# Fitting an antibody to a DUF3870 domain

How do you cover a surface where acidic, basic and greasy side chains lie close together? Hydrophobic groups are readily buried, but a charge that gives up its water needs a partner in return. That is the challenge for an antibody Fv facing the helices and strands of a DUF3870 domain-containing protein from Dethiosulfovibrionaceae. All structures and binding outcomes here are predicted, not measured.

Target sequence: MNPTPEKLCVIGNARVKEGNPITHLYSSFFITFIVDSETGTILDAEASMTLDLTRRFVRDLLSGRSLADVDESLIQLISCCYLGSSQKAMCVAYRDAVKKYRAWRQGLIITE

Starting design: VH: QITLKESGPTLVKPTQTLTLTCTFSGFSRVPIVSKDSWIRQPPGKALEWLASINQNDVESYNPSLKSRLTVTKDTSKNQVVLTMTNMDPVDTATYYCARTIFGPDAYWGQGTLVTVSS VL: DIQMTQSPSSLSTSVGDRVTITCRASQDIRNYVAWYQQKPGKAPKLLIYDAKNLQSGVASRFSGSGSGTDFTFTISSLQPEDVATYFCQQDKLLLYTFGQGTKLEIK

The two are predicted to dock like this:
């Protein structure tokens, strides 16, 4: 394998799937993560949101957490304290990013 | 009233370890997004960031000083502690603690002058 | 490691003048810049966050602009109470870096 990159760009999606009520609610939401490739530490994050204030809040909430494992305390924090239509989409996008990083660490090919 | 207070020794000998404590008071709510930092300023010189710890307990360090620094948090006492090893006279500075909270709000302590001399 | 190069290092000007201070980052930091004012013997005070946003309670004569690597801090009409040292600061990638400061004096 060629040299491991220092940083990764991981995109967590909350994509629409036909017939799924949650998917209809969350269409086109995603979070872009820049992570340390060895630890999964989130160095930067940006959600697909219109307002700069909300994007900054999401960056600051996520920075320093890791994509190595799902942190259930973050899920609970978002659920209790992010009072917006994207609340569930954020959780789904975060879990998707964790899955992608873990797959990458295991040498699996990520296609989505 | 929100206050940050730095406490610890004001005189340290070369090679000794400095331990500084920042005590937070007056915050009526637990910050959801916050970053607690230590910054120093040698007399007449620029501010230099040392270390931070955020709401997720993630520690960050100035890369040039990382081997000498440790930051820890005691949430039950509302304190953040900086330890800096192998002090040298060039480390003489005013040491500040600060908290930034989303909003954004920035709160600084008044600073404590630490002199390193034999 | 992101370095912030601030200029000028000192500035002496008259009440009512427009003051301009610049910072250059060694790499792209988007808008993750803050500007602080520090009066002698006091802790720094946050004036501007995210390059352009005025902190609550800060006078409207203060402003900031820029993105990427080049940032500007402006006082539209200098007042006597603005005598201070001004610092830029970046916070991208979990790291803080301060500029070396600009000492502002009234002539």
């Amino acid at each position: 394998m060629n040299p491991t990159p220092e940083k990764l760009c991981v995109i967590g999606n909350a994509r629409v799937k036909e017939g799924n009520p949650i998917t209809h609610l969350y269409s086109s939401f995603f979070i872009t993560f820049i992570v340390d490739s060895e630890t999964g530490t989130i160095l930067d994050a940006e959600a697909s949101m219109t307002l700069d204030l909300t994007r900054r809040f999401v960056r600051d909430l996520l920075s320093g957490r890791s994509l190595a494992d799902v942190d259930e305390s973050l899920i609970q924090l978002i659920s209790c304290c992010y009072l917006g239509s994207s609340q569930k989409a954020m959780c789904v996008a975060y879990r998707d990013a964790v899955k992608k990083y873990r797959a990458w660490r295991q040498g699996l090919i990520i296609t989505e | 009233q929100i206050t940050l207070k730095e406490s610890g020794p004001t005189l340290v000998k070369p090679t000794q370890t400095l331990t500084l404590t920042c005590t937070f008071s007056g915050f009526s709510r637990v910050p959801i997004v916050s970053k607690d930092s230590w910054i120093r300023q040698p007399p007449g010189k620029a501010l230099e960031w040392l270390a931070s710890i955020n709401q997720n307990d993630v520690e960050s360090y100035n890369p040039s000083l990382k081997s000498r620094l440790t930051v820890t948090k005691d949430t039950s006492k509302n304190q953040v502690v900086l330890t800096m090893t192998n002090m040298d006279p060039v480390d003489t500075a005013t040491y500040y603690c600060a908290r930034t909270i989303f909003g954004p709000d920035a709160y600084w302590g008044q600073g404590t002058l630490v002199t390193v001399s034999s | 490691d992101i370095q912030m190069t601030q200029s000028p290092s000192s500035l002496s000007t008259s009440v009512g003048d427009r003051v301009t201070i610049t910072c250059r980052a060694s790499q792209d930091i988007r808008n993750y810049v803050a500007w602080y004012q520090q009066k002698p013997g006091k802790a720094p005070k946050l004036l501007i966050y995210d390059a352009k946003n005025l902190q609550s309670g800060v006078a409207s004569r203060f402003s900031g602009s820029g993105s990427g690597t080049d940032f500007t801090f402006t006082i539209s009409s200098l007042q006597p109470e603005d005598v201070a040292t001004y610092f830029c600061q970046q916070d991208k990638l979990l790291l803080y870096t301060f500029g070396q400061g600009t000492k502002l004096e009234i002539k």

Numbering is sequential along each chain. Each step makes one or two replacements in the baseline, the best design so far.

## CDR-L3 and CDR-H1

Problem 1: What does light-chain K92→Y do in CDR-L3?

Solution: It gives a better predicted binder and becomes the baseline. The starting design cannot be placed reliably on the target, whereas this variant docks with Y92 lying against target D44 and hydrogen-bonding to it. Tyrosine plausibly suits the spot by offering both a flat surface and a hydroxyl.

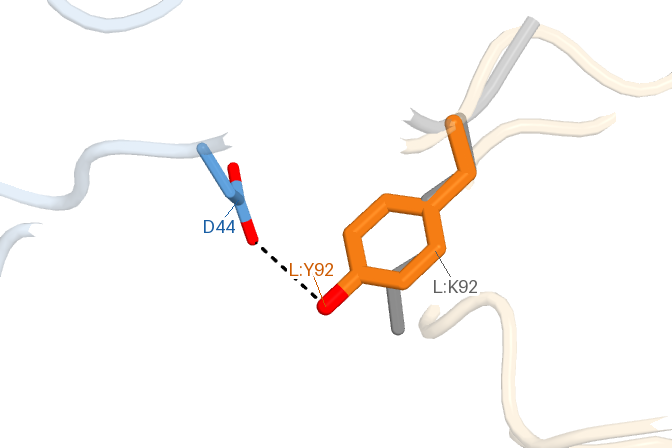
Light-chain K92→Y near target D44, with the old side chain gray, the new one orange and target residues blue. Dashes in these pictures mark polar contacts in a single prediction; the text goes by what most predictions agree on, which may be fewer bonds.

Problem 2: How do heavy-chain V33→I and G103→P fare together?

Solution: The pair ranks better, and both are kept. In CDR-H1, V33 touches target D60 and L61, and the longer isoleucine also reaches F57. Neither residue at position 103 makes a lasting contact here, though proline may stiffen CDR-H3. Either replacement could account for the gain.

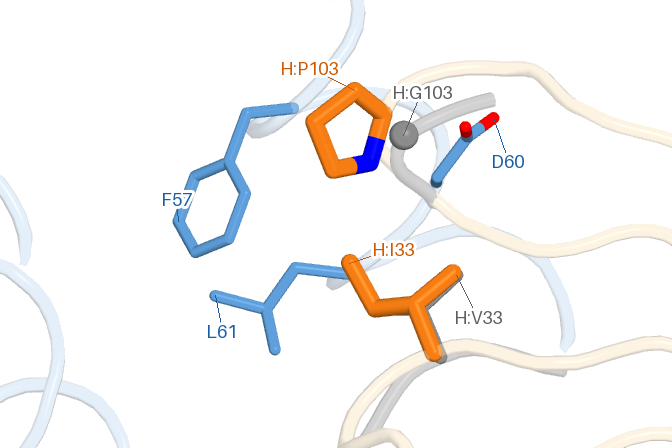
Heavy-chain V33→I and G103→P, with target F57, D60 and L61.

Problem 3: What happens when light-chain D91→R reverses a charge in CDR-L3?

Solution: Predicted affinity is lower, so D91 stays. The aspartate forms salt bridges with target R56 and R59, plus a backbone hydrogen bond to R59. Arginine keeps none of these, as one might expect among like charges. Light-chain D50 picks up R59, and the hydrogen bond to target D44 passes from light-chain Y92 to Y32, apparently without making up the loss.

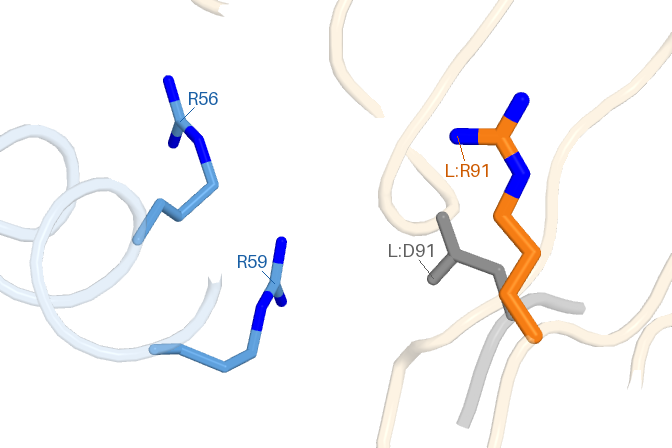
Light-chain D91→R beside target R56 and R59.

## Along the target's helical face

Problem 4: What comes of light-chain Y32→Q with D50→Y?

Solution: The variant ranks far worse and is set aside. In the baseline, Y32 of CDR-L1 rests on target R59, while D50 of CDR-L2 forms a salt bridge with target R56. Removing that ring and that charge may leave both arginines poorly matched, but there is no trustworthy pose to inspect.

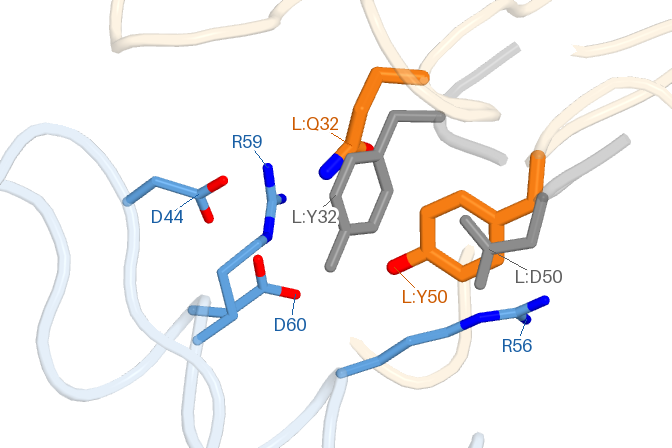
Light-chain Y32→Q and D50→Y, with target D44, R56, R59 and D60.

Problem 5: How does heavy-chain F102→Y combine with light-chain Y32→R?

Solution: This is a far poorer predicted binder, and the baseline stands. Heavy-chain Y102 retains phenylalanine's packing against target L53, R56 and F57, adding a hydrogen bond to the L53 backbone. Light-chain R32 still touches target R59 but brings a like charge beside it, and light-chain D91 loses its bonds to both arginines. Repulsion is the likelier culprit, though the replacements are not tested separately.

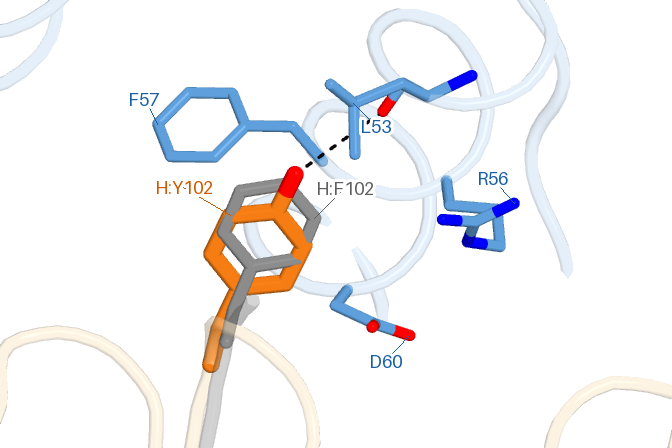
Heavy-chain F102→Y among target L53, R56, F57 and D60.

Problem 6: What about heavy-chain I33→R with light-chain R30→Y?

Solution: Predicted affinity is much lower, so neither is kept. The first puts a charge where isoleucine meets hydrophobic target F57 and L61. The second removes the arginine that pairs with target D44 and E46. Either could hurt, and with no dependable docking the blame cannot be divided.

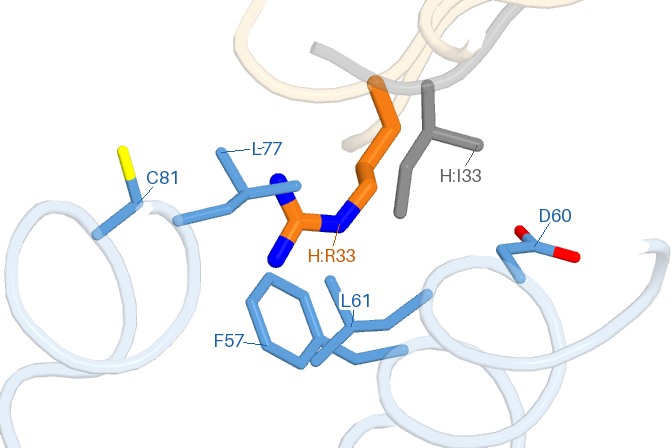
Heavy-chain I33→R, with target F57, D60, L61, L77 and C81.

## The target's strands and neighboring loop

Problem 7: How does CDR-L1 respond to light-chain I29→V and R30→S?

Solution: The variant ranks about the same, leaving the baseline in place. Position 29 has no stable target contact either way. Serine gives up the salt bridges to target D44 and E46 and only grazes R55, while light-chain N31 and Y32 gain hydrogen bonds to that arginine. The R30 bridges seem dispensable here, perhaps because these neighbors compensate.

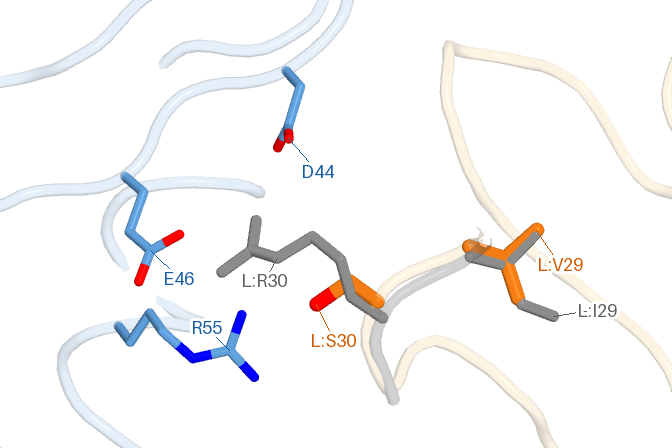
Light-chain I29→V and R30→S, with target D44, E46 and R55.

Problem 8: What does a bigger side chain do in light-chain L93→W?

Solution: Predicted affinity is essentially unchanged, and L93 stays. Tryptophan preserves leucine's contact with target L43 and extends to K7. Touching more of the target does not automatically improve a design.

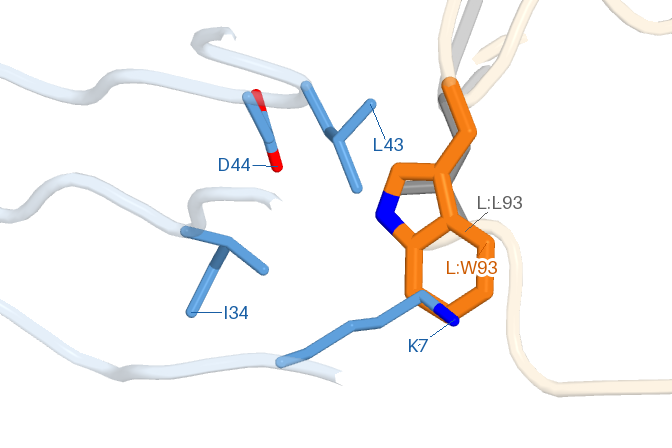
Light-chain L93→W near target K7, I34, L43 and D44.

Problem 9: What follows from two glutamates, light-chain R30→E and D50→E?

Solution: The pair is far inferior by the score and is dropped. No convincing complex emerges. E30 would face the acidic target D44 and E46 that arginine pairs with, so repulsion is plausible. E50 keeps its charge, but its extra length may disturb the salt bridge to target R56.

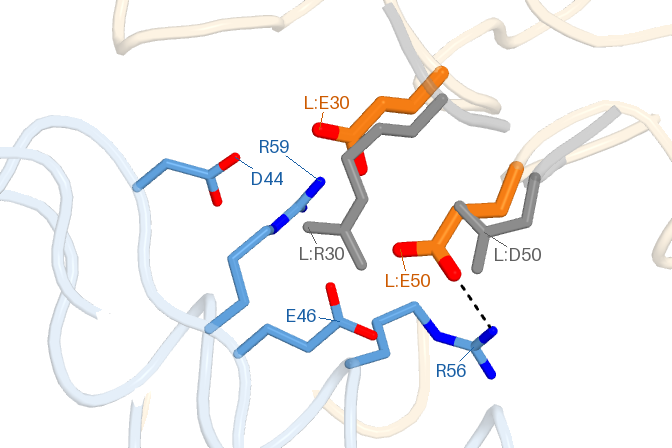
Light-chain R30→E and D50→E, with target D44, E46, R56 and R59.

Problem 10: Where do heavy-chain V58→D and light-chain Y92→K leave the design?

Solution: It ranks roughly level, and the baseline holds. In CDR-H2, D58 keeps valine's contact with target G64, adds packing on R65 and hydrogen-bonds to that residue's backbone. Light-chain K92 merely brushes target D44, losing tyrosine's hydrogen bond, and light-chain D91 loses part of its hold on the arginines. Given step 1, a gain at position 58 may be offsetting a loss at 92.

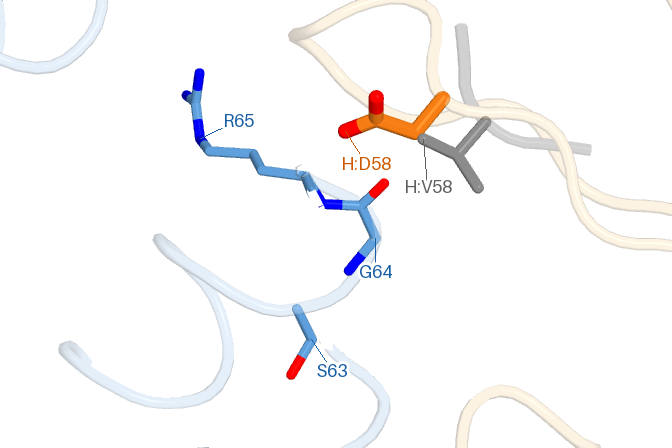
Heavy-chain V58→D beside target S63, G64 and R65.

Problem 11: What is the effect of heavy-chain I32→L with light-chain L94→V?

Solution: These replacements are expected to reduce affinity and are not kept. Heavy-chain I32 lies against target L77 and C81, and leucine trades C81 for F57. Light-chain L94 spans target L43, S63 and G64, while the shorter valine reaches only L43. All these binder side chains are hydrophobic, which points to shape at one or both positions.

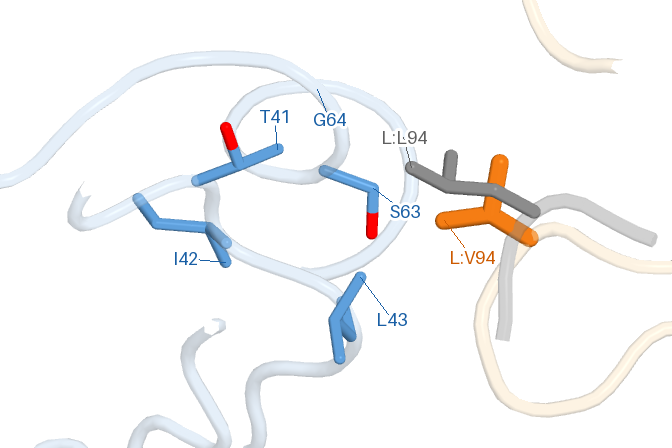
Light-chain L94→V, with target T41, I42, L43, S63 and G64.

## Around the target's arginines

Problem 12: How does an aromatic ring fare in light-chain D91→Y?

Solution: It makes a poorer predicted binder, so D91 remains. Tyrosine loses the bonds to target R56 and R59 without finding a steady partner, and neighboring light-chain Y92 lets go of target D44. A neutral and a positive replacement both rank below aspartate, suggesting that a small acid suits this position.

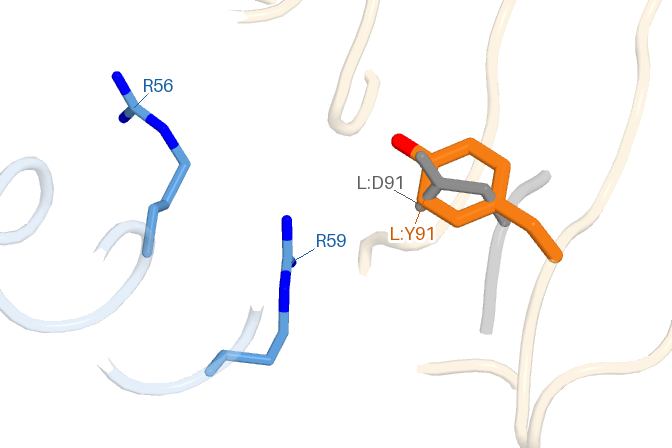
Light-chain D91→Y beside target R56 and R59.

Problem 13: What do two tyrosines, heavy-chain I33→Y and Q55→Y, bring?

Solution: Predicted affinity is about the same, and neither is adopted. Q55 hydrogen-bonds to the backbone of target D60, whereas Y55 bonds to R65 and the L61 backbone while packing against both residues and L77. Meanwhile Y33 loses target F57 and L61, keeping only D60, and heavy-chain I32 loses target C81. Gains in CDR-H2 may cancel losses in CDR-H1.

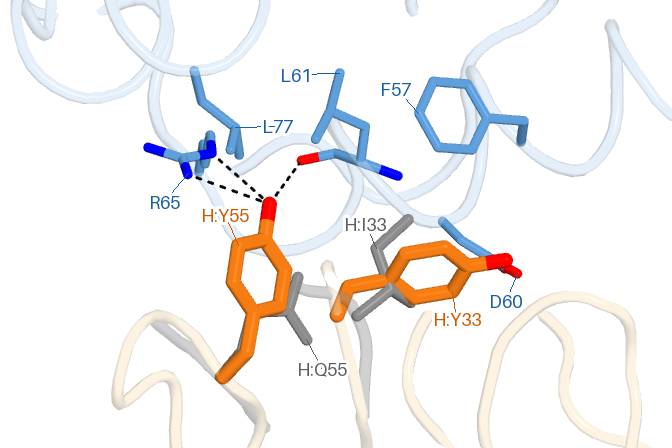
Heavy-chain I33→Y and Q55→Y, with target F57, D60, L61, R65 and L77.

Problem 14: How does heavy-chain N54→P pair with light-chain Y32→V?

Solution: The variant is inferior by the score and is discarded. Proline loses asparagine's faint contact with target S63 and G64, and heavy-chain I32, N56 and V58 each lose an interaction, perhaps because CDR-H2 is distorted. Light-chain V32 still touches target R59, but light-chain R30 now sits near that like charge. Either chain could be responsible.

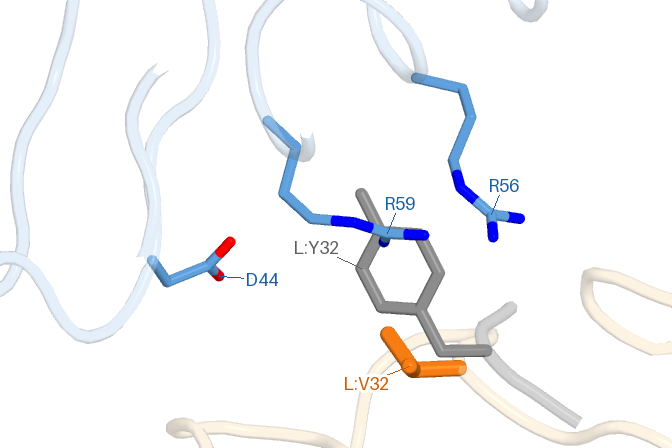
Light-chain Y32→V, with target D44, R56 and R59.

Problem 15: What does heavy-chain P104→D do in CDR-H3?

Solution: The ranking hardly moves, so the baseline is retained. Proline only skims target L53 and R56, and aspartate makes no lasting contact despite the nearby arginine. Light-chain L94 also slips off target L43. Opposite charges need suitable geometry to form a salt bridge.

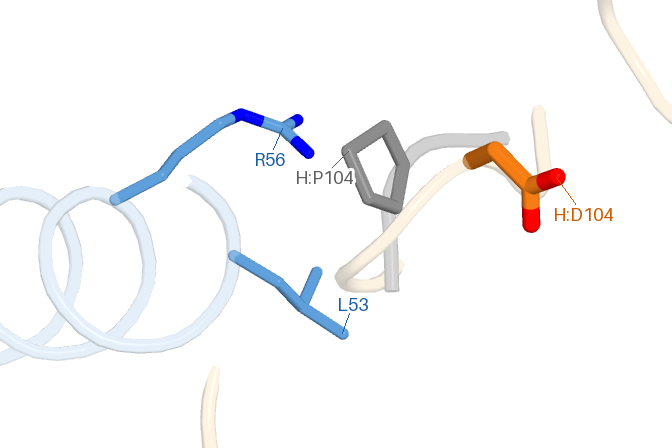
Heavy-chain P104→D near target L53 and R56.

Problem 16: What results from light-chain R30→H with D50→E?

Solution: The pair is expected to reduce affinity sharply and is rejected. The Fv has no reliable placement. Histidine, shorter and mostly neutral, is unlikely to reproduce arginine's bridges to target D44 and E46. Yet serine is tolerated there in step 7, and D50→E also features in step 9, so suspicion falls on glutamate's fit against target R56. It is never tested alone.

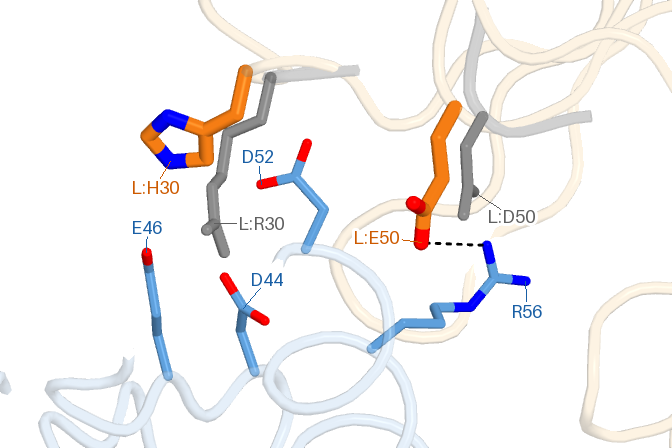
Light-chain R30→H and D50→E, with target D44, E46, D52 and R56.

## Around target G64

Problem 17: How do light-chain Y32→E and L94→V fare?

Solution: They rank far worse, and the baseline is unchanged. Glutamate might seem a natural partner for target R59, but it removes the ring that rests there. Valine may again fall short of target S63 and G64. Both ideas are tentative, since the variant yields no credible pose.

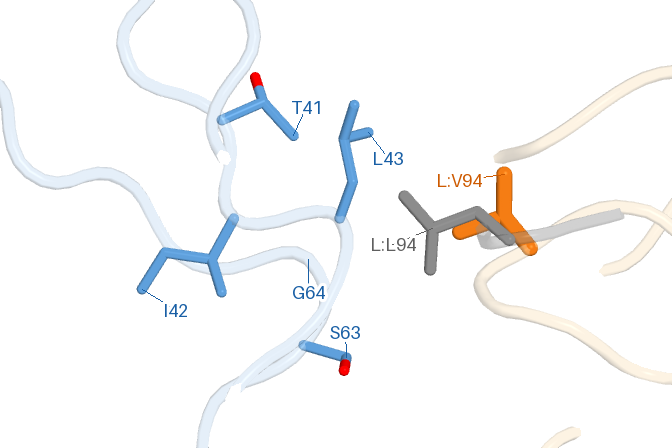
Light-chain L94→V laid onto the baseline's pose, with target T41, I42, L43, S63 and G64.

Problem 18: What happens with heavy-chain V58→Y and P104→Y?

Solution: Predicted affinity is higher, and both join the baseline. Y58 keeps valine's contact with target G64 and also reaches T41, while Y104, much like proline, only grazes target R56. Heavy-chain N54 gains a hydrogen bond to the target backbone at S63, and heavy-chain N56 at L61 and S63. Light-chain D91 loses its bridge to target R56, and light-chain L94 leaves target G64. A better-seated CDR-H2 may outweigh those losses, though neither replacement can be credited alone.

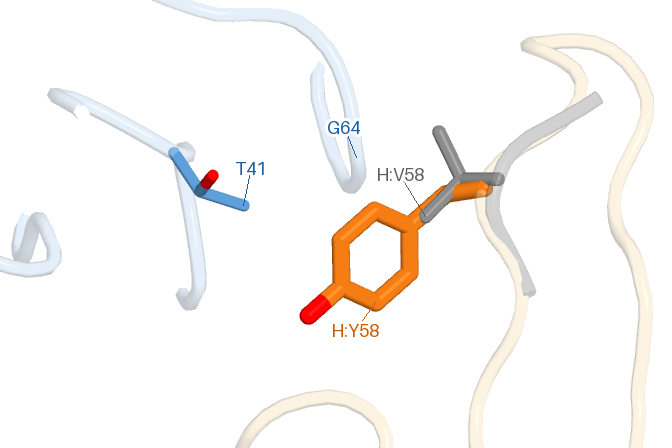
Heavy-chain V58→Y beside target T41 and G64.

## The whole interface

The best design is that of step 18, carrying heavy-chain V33→I, V58→Y, G103→P and P104→Y with light-chain K92→Y. It ranks far better than the start, and its interface is predicted with moderate confidence.

Final design: VH: QITLKESGPTLVKPTQTLTLTCTFSGFSRVPIISKDSWIRQPPGKALEWLASINQNDYESYNPSLKSRLTVTKDTSKNQVVLTMTNMDPVDTATYYCARTIFPYDAYWGQGTLVTVSS VL: DIQMTQSPSSLSTSVGDRVTITCRASQDIRNYVAWYQQKPGKAPKLLIYDAKNLQSGVASRFSGSGSGTDFTFTISSLQPEDVATYFCQQDYLLLYTFGQGTKLEIK

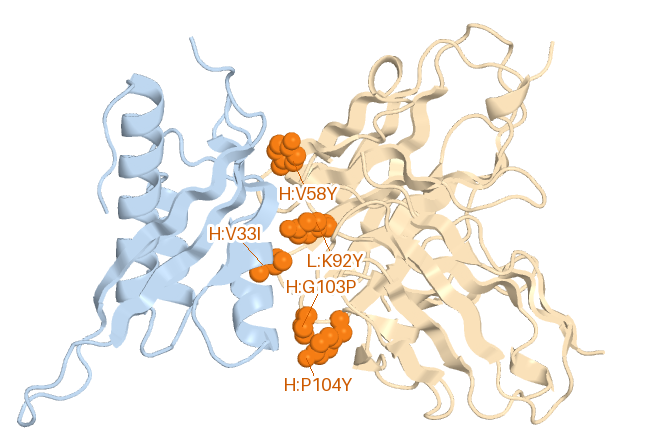
The final complex, with the target pale blue, the binder pale orange and side chains that differ from the start as orange spheres.

On the heavy chain, the predictions favor hydrophobic side chains against the target's helices: I32 on target L77 and C81, I33 on F57 and L61, and F102 on L53, R56 and F57. Polar heavy-chain N54, Q55 and N56 hydrogen-bond to the target backbone, with aromatic Y58 alongside, while the backbone of P103 bonds to target R56.

On the light chain, they favor short acids facing the target's arginines, most clearly D91 by target R59 and, on evidence from paired replacements, D50 by target R56. They also favor tyrosines at 32 and 92, against target R59 and D44 respectively, and leucine's reach at 94. Light-chain R30 complements target D44 and E46, although serine is tolerated alongside I29→V.

The predictions argue against placing like charges together, replacing those aspartates, or giving up the ring of light-chain Y32. They also counsel care with conservative replacements, since keeping a side chain's charge or greasiness does not guarantee keeping its fit.